Designing a Minibinder Against a COX Assembly Mitochondrial Protein

The target is a COX assembly mitochondrial protein from the indigoferoid/millettioid clade.

Target sequence: MRREDTCERVEKALRECHQRVPPGPSRNSACRHLNQALAMCLVSLACPEESEAVRTLCSTAGTALKRHQCQQAQLSLSRCLSSHQTIP

Starting binder sequence: SKEEKKEKKEIKKIAKKMKKIAKKADLSKEEKKEAIKAIDKLAKNPQGAALLKFLYSLMVKKGIPSVAILLMLQELAGSDGGNPLAFLVKLFSN

All structures and outcomes here are computed, and none is measured by experiment.

1. The first variant changes binder leucine 58 to histidine, in helix 3, where the leucine rests against target Leu42. The variant is thought to leave the binder less able to bind. Histidine only grazes Leu42, and its polar ring probably suits this greasy neighbor poorly. The starting design remains the parent sequence, the one on which further substitutions are made.

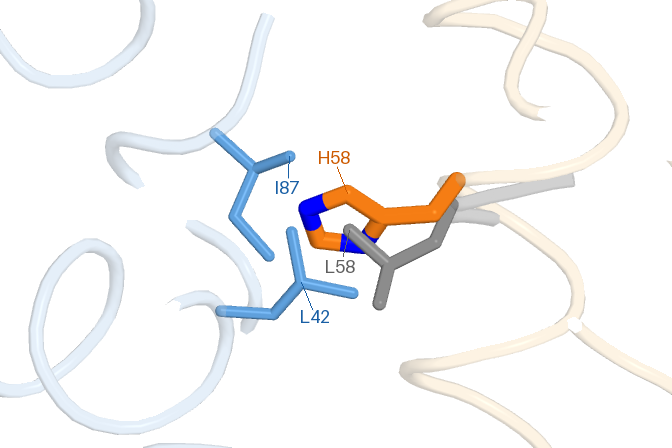
Leucine 58 to histidine near target Leu42 and Ile87, with the old side chain gray, the new one orange and target residues blue. Each close-up shows one of several predicted models, with close polar atoms joined by dashes; the text follows the consensus of the predictions, so the two can differ.

2. This variant changes glutamate 10 to lysine, lysine 53 to glycine and isoleucine 64 to valine. Glu10, in helix 1, has no stable partner, Lys53 brushes target Ser82, and loop residue Ile64 lies against target Leu42. Relative to the parent sequence, the predicted interaction is stronger. Lys10 hydrogen-bonds to target Gln85, as does the backbone of binder Ala49, and binder Ile14 meets target Pro88. Gly53 and Val64 make only light contact. A better hold on the target's tail may explain the gain, and all three substitutions are carried forward.

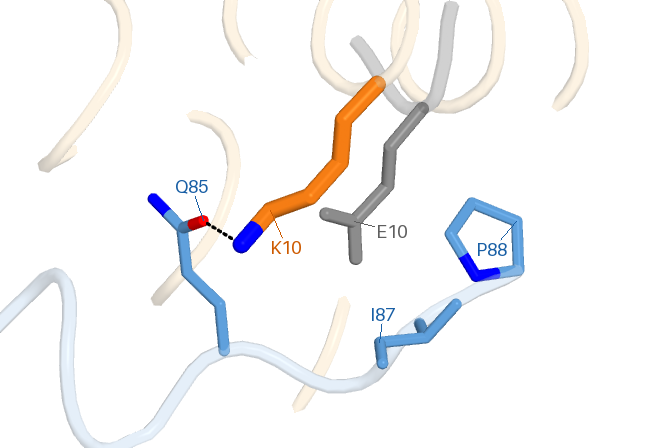
Glutamate 10 to lysine, with target Gln85, Ile87 and Pro88.

3. Alanine 50 changes to methionine, tyrosine 56 to aspartate and serine 93 to valine. Ala50 touches target Ser78 and Gln85, Tyr56 leans on target Thr86, and Ser93 contacts target Cys58 and Ser59. The set is predicted to be affinity-neutral. The binder shifts, with Met50 reaching target Leu81 and Ser82, Asp56 hydrogen-bonding to Thr86, and Val93 trading serine's hydrogen bond for packing. Binder Lys10 and Ile14 lose their links to target Gln85 and Pro88, so gains and losses may cancel. The parent sequence stays.

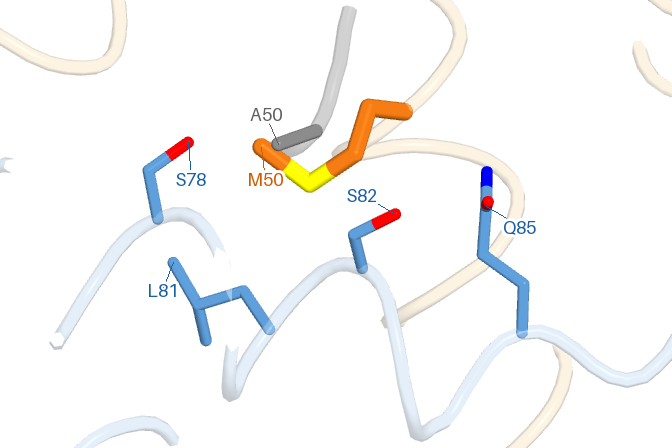
Alanine 50 to methionine, with target Ser78, Leu81, Ser82 and Gln85.

4. Isoleucine 11 changes to valine, lysine 13 to glutamate and alanine 49 to glutamate. Ile11 skims target Gln85, Lys13 rests on target Pro88, and the Ala49 backbone hydrogen-bonds to Gln85. The expected effect on affinity is detrimental. Val11 and Glu13 find no lasting partner, and both Glu49 and binder Lys10 lack the earlier hydrogen bonds to Gln85. The combined loosening around the target's tail is a plausible cause, and the variant is dropped.

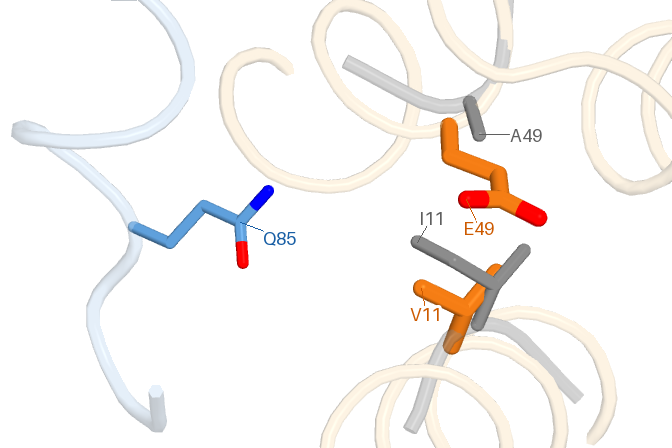
Alanine 49 to glutamate and isoleucine 11 to valine, with target Gln85.

5. Leucine 51, in helix 3 and lightly touching target Leu81, changes to glutamine. Think of this as a predicted downgrade to binding. Glutamine keeps the faint contact, while binder Val89 loses target Val54. The contacts explain little, but a polar amide may fit poorly in nonpolar surroundings. Leucine is retained.

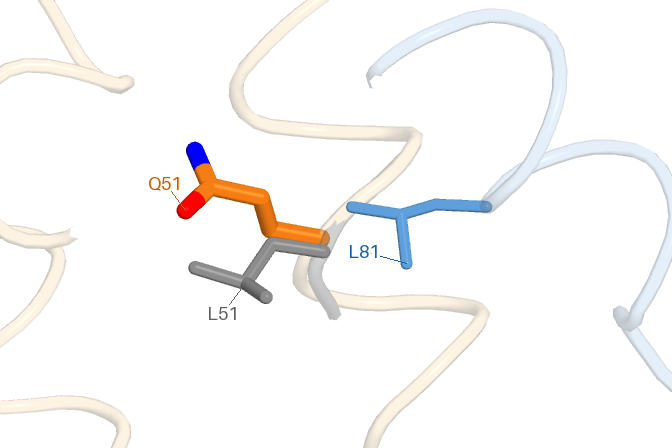
Leucine 51 to glutamine, with target Leu81.

6. Methionine 72, which extends from helix 4 onto target Leu38 and Ala39, changes to alanine. Placed in the parent sequence, this substitution shifts predicted binding very unfavorably. Alanine still meets Ala39 but cannot reach Leu38, and binder Glu31 loses its hold on target Pro23 and Gly24. A long nonpolar side chain seems necessary to fill this space, and methionine stays.

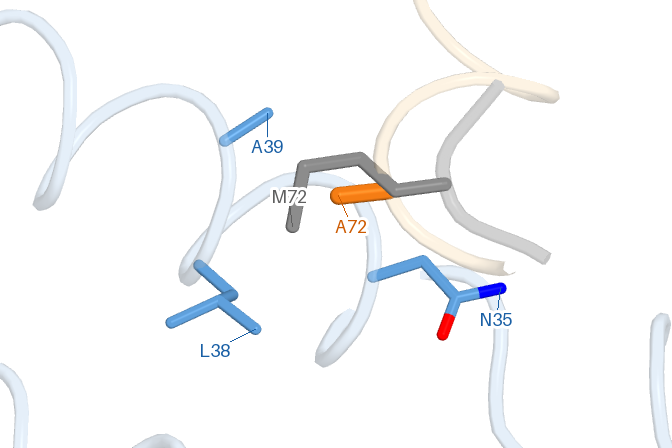
Methionine 72 to alanine, with target Asn35, Leu38 and Ala39.

7. Phenylalanine 54 changes to leucine. Its ring projects from helix 3 among target Leu42, Val43, Ala46, Leu81 and His84. The variant is thought to be far less able to bind, and no reliable model of the complex emerges. Leucine is also hydrophobic, so the size and flat shape of the ring probably matter. The parent sequence is unchanged.

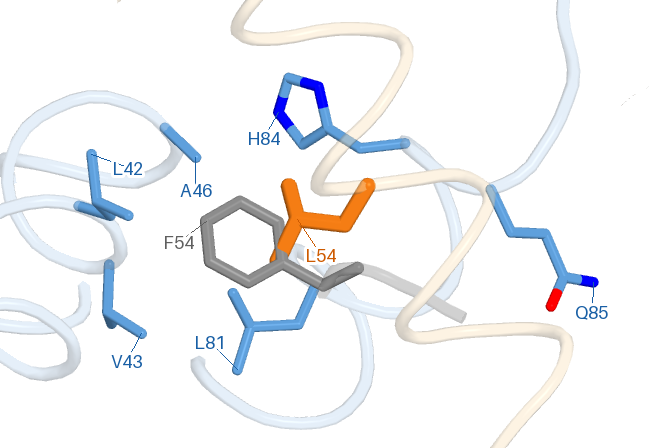
Phenylalanine 54 to leucine, with target Leu42, Val43, Ala46, Leu81, His84 and Gln85.

8. Leucine 27 changes to tyrosine, proline 65 to glycine and leucine 85 to glutamine. Loop residues Leu27 and Pro65 respectively brush target Arg27 and lie against target Glu11, while Leu85, in helix 5, meets target Ser78. The predicted interaction is much weaker than that of the parent sequence, and the binder's position is uncertain. Glycine may loosen the loop and glutamine may spoil nonpolar packing, but their effects cannot be separated. None of the substitutions is kept.

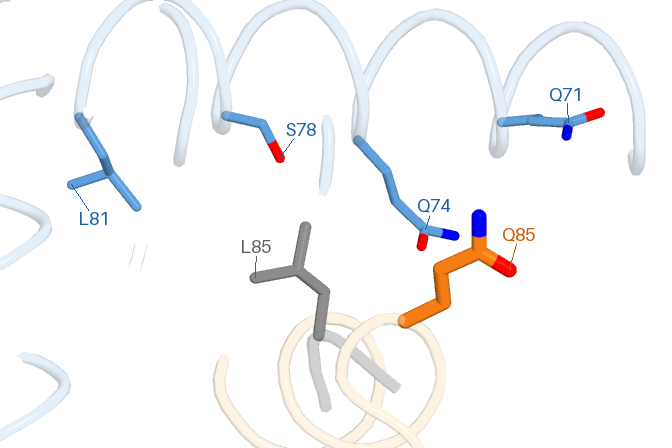
Leucine 85 to glutamine, with target Gln71, Gln74, Ser78 and Leu81.

9. Asparagine 45 changes to serine, valine 67 to alanine and leucine 76 to phenylalanine. Only Val67, in helix 4, touches the target, lightly, at His18 and Arg27. The combination is predicted to be affinity-enhancing. Ala67 still skims His18, and Ser45 and Phe76 have no regular target partner. Elsewhere, binder Asp26 gains a salt bridge to target Arg27, and binder Leu51 and Val60 settle against target Leu81 and Thr86. The benefit appears indirect, and this variant becomes the parent sequence.

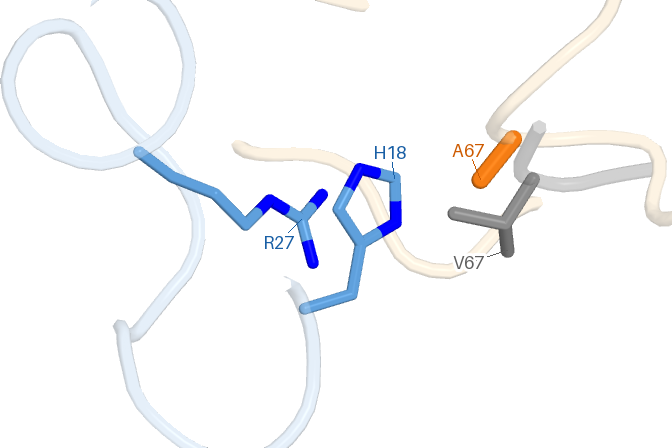
Valine 67 to alanine, with target His18 and Arg27.

10. Aspartate 26 changes to asparagine, lysine 61 to arginine and methionine 72 to glycine. Asp26 pairs with target Arg27, Lys61 lies along target Thr86, and Met72 covers target Leu38 and Ala39. The expected effect on affinity is severely detrimental, with no dependable placement of the binder. Given variant 6, removing the methionine could suffice, although asparagine also lacks the charge for a salt bridge. The parent sequence stands.

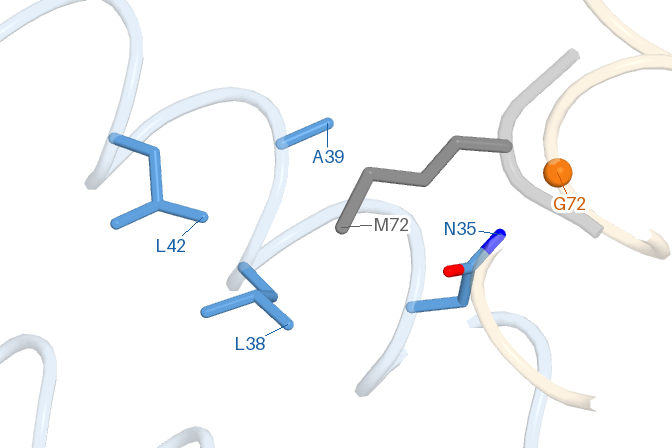
Methionine 72 to glycine, with target Asn35, Leu38, Ala39 and Leu42.

11. Leucine 51, now resting against target Leu81, changes to isoleucine. The prediction is a large upgrade to binding. Isoleucine actually touches Leu81 less, and binder Ala68 gains a backbone hydrogen bond to target Asn35. These contacts hardly account for so large a gain, but a nonpolar side chain branching near the backbone may seat the binder's helices better. Ile51 enters the parent sequence.

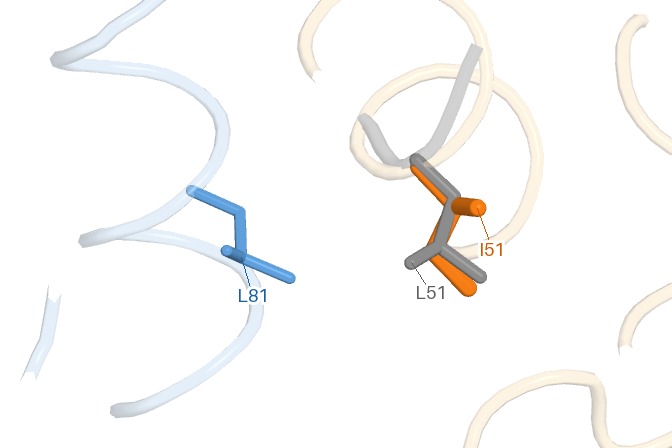
Leucine 51 to isoleucine, with target Leu81.

12. Lysine 10 changes to glutamine, glutamine 47 to methionine and phenylalanine 54 to methionine. Lys10 now lies on target Pro88, Gln47 grazes target Leu75 and Ser78, and Phe54 sits among target Val43, Ala46, Leu81 and His84. Together the substitutions shift predicted binding sharply for the worse. Gln10 hydrogen-bonds to the backbone of target Ile87, Met47 meets Ser78 and Leu81, and Met54 keeps the ring's neighbors. The binder moves, however, and its Asp26 leaves target Arg27 for Arg15. Loss of the ring is a suspect, given variant 7, and the set is discarded.

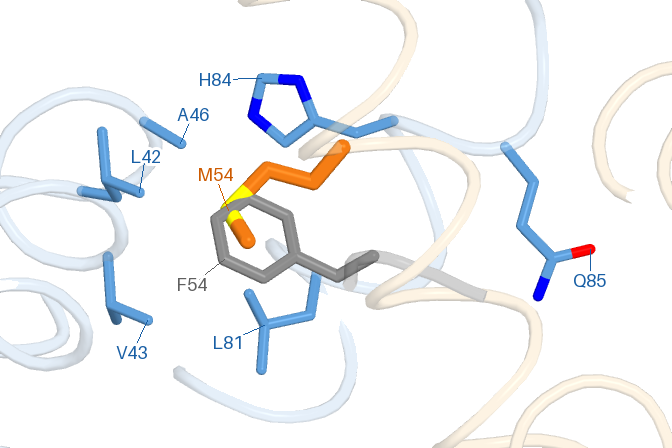
Phenylalanine 54 to methionine, with target Leu42, Val43, Ala46, Leu81, His84 and Gln85.

13. Glutamate 7 changes to aspartate, alanine 49 to isoleucine and isoleucine 51 to valine. Glu7 brushes target Gln85, the Ala49 backbone hydrogen-bonds to it, and Ile51 skims target Leu81. The variant is thought to bind about as well as the parent sequence, which is retained. Asp7 loses contact, and the backbone bonds from binder positions 49 and 68 disappear, suggesting that neither is essential. Val51 still skims Leu81 and, branching like isoleucine, may serve similarly.

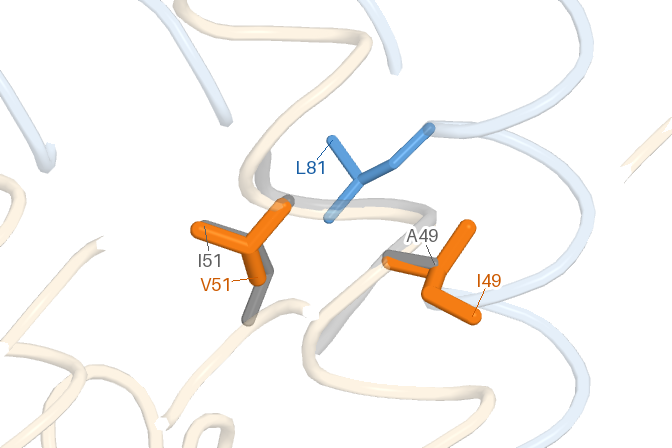
Alanine 49 to isoleucine and isoleucine 51 to valine, with target Leu81.

14. Phenylalanine 87, which lies against target Gln36 from helix 5, changes to alanine. Relative to the parent sequence, the modelled interaction is much weaker. Alanine makes no lasting target contact, and binder Leu88 loses target Val43. The ring probably both covers the glutamine side chain and supports neighboring packing, and it is kept.

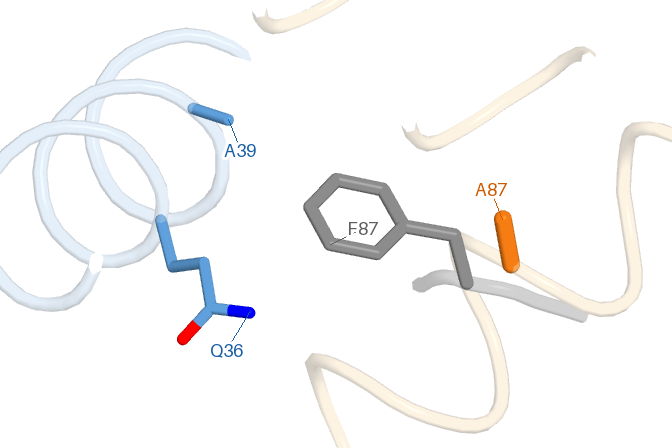
Phenylalanine 87 to alanine, with target Gln36 and Ala39.

15. Glutamate 31 changes to isoleucine, proline 65 to lysine and methionine 72 to arginine. Glu31, in helix 2, forms a salt bridge with target Arg27, Pro65 meets target Glu11 and Arg15, and Met72 contacts target Asn35, Leu38 and Ala39. The set is predicted to be strongly affinity-reducing, and no trustworthy arrangement of the complex is found. Losing an ion pair, freeing a loop and charging a largely nonpolar site could each contribute. The parent sequence stays.

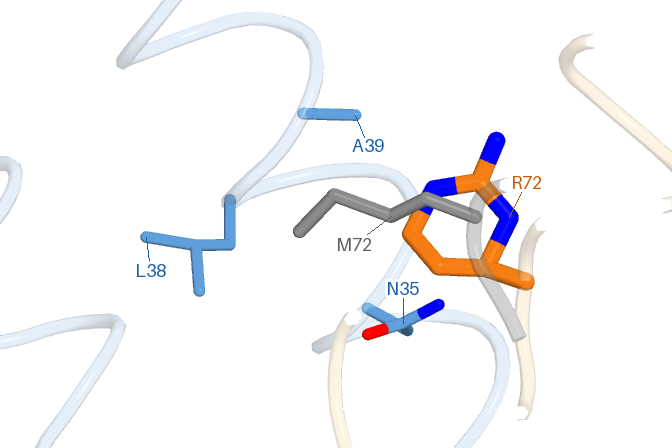
Methionine 72 to arginine, laid onto the earlier design's pose, with target Asn35, Leu38 and Ala39.

16. Isoleucine 14 changes to aspartate, alanine 67 to aspartate and alanine 68 to isoleucine. Ile14 rests on target Pro88, Ala67 grazes target His18 and Arg27, and the Ala68 backbone bonds to target Asn35. The expected effect on affinity is highly detrimental. Asp67 hydrogen-bonds to His18 and Ile68 reaches target Leu14, but Asp14 leaves Pro88 and binder Asp26 loses its salt bridge to Arg27. Lost packing and the cost of stripping water from new charges may outweigh the added contacts. The variant is set aside.

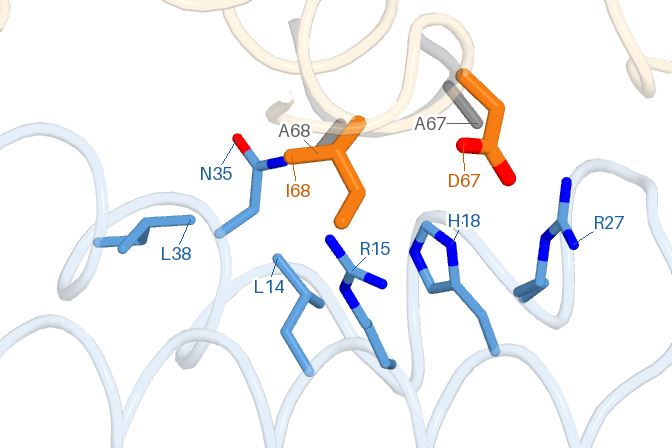
Alanine 68 to isoleucine and alanine 67 to aspartate, with target Leu14, Arg15, His18, Arg27, Asn35 and Leu38.

17. Leucine 27 changes to tyrosine, alanine 67 to histidine and leucine 91 to methionine. Leu27 brushes target Pro23 and Arg27, Ala67 lightly meets target His18 and Arg27, and Leu91 lies against target Gln36 and Met40. Think of this set as a predicted downgrade. Tyr27 loses contact, His67 presses against His18, and Met91 keeps leucine's partners. Binder Asp26 again loses its salt bridge, perhaps because larger residues disturb the region around Arg27. The parent sequence is retained.

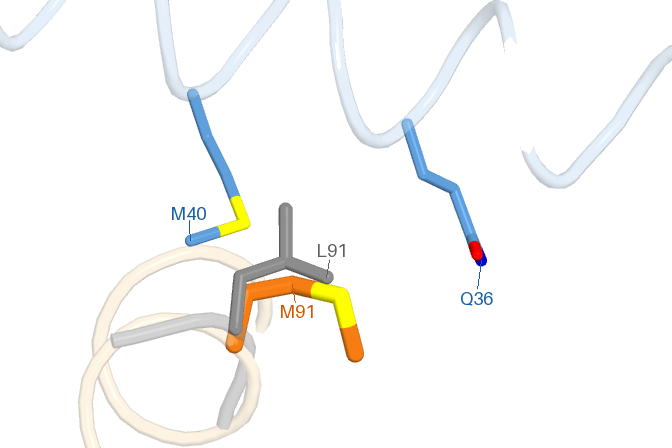
Leucine 91 to methionine, with target Gln36 and Met40.

The best design is variant 11, which includes the substitutions of variants 2 and 9. Its interface is modelled with confidence, and its predicted binding is far better than that of the starting design.

Final binder sequence: SKEEKKEKKKIKKIAKKMKKIAKKADLSKEEKKEAIKAIDKLAKSPQGAAILGFLYSLMVKKGVPSAAILLMLQEFAGSDGGNPLAFLVKLFSN

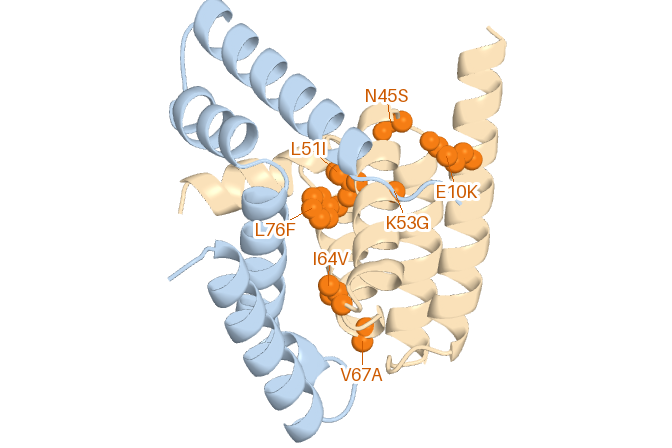
The final complex, with the target pale blue, the binder pale orange and side chains that differ from the start as orange spheres.

Against this target, the predictions favor large hydrophobic side chains on the binder's last three helices. Binder position 54 suits an aromatic ring among target Val43, Ala46, Leu81 and His84, position 72 a long nonpolar chain over target Leu38 and Ala39, and position 87 a ring against target Gln36. Leucine is preferred to histidine at binder position 58, beside target Leu42. Position 51 does best with isoleucine, and valine may also serve.

Evidence from combined substitutions is less certain. It favors acidic binder residues at 26 and 31 facing target Arg27, proline at 65, a small residue at 67, and Lys10 and Ile14 beside the target's tail. The predictions argue against shrinking the side chains at 54, 72 or 87, placing polar groups at 51 or 58, and adding contacts at the expense of the Asp26 salt bridge to target Arg27.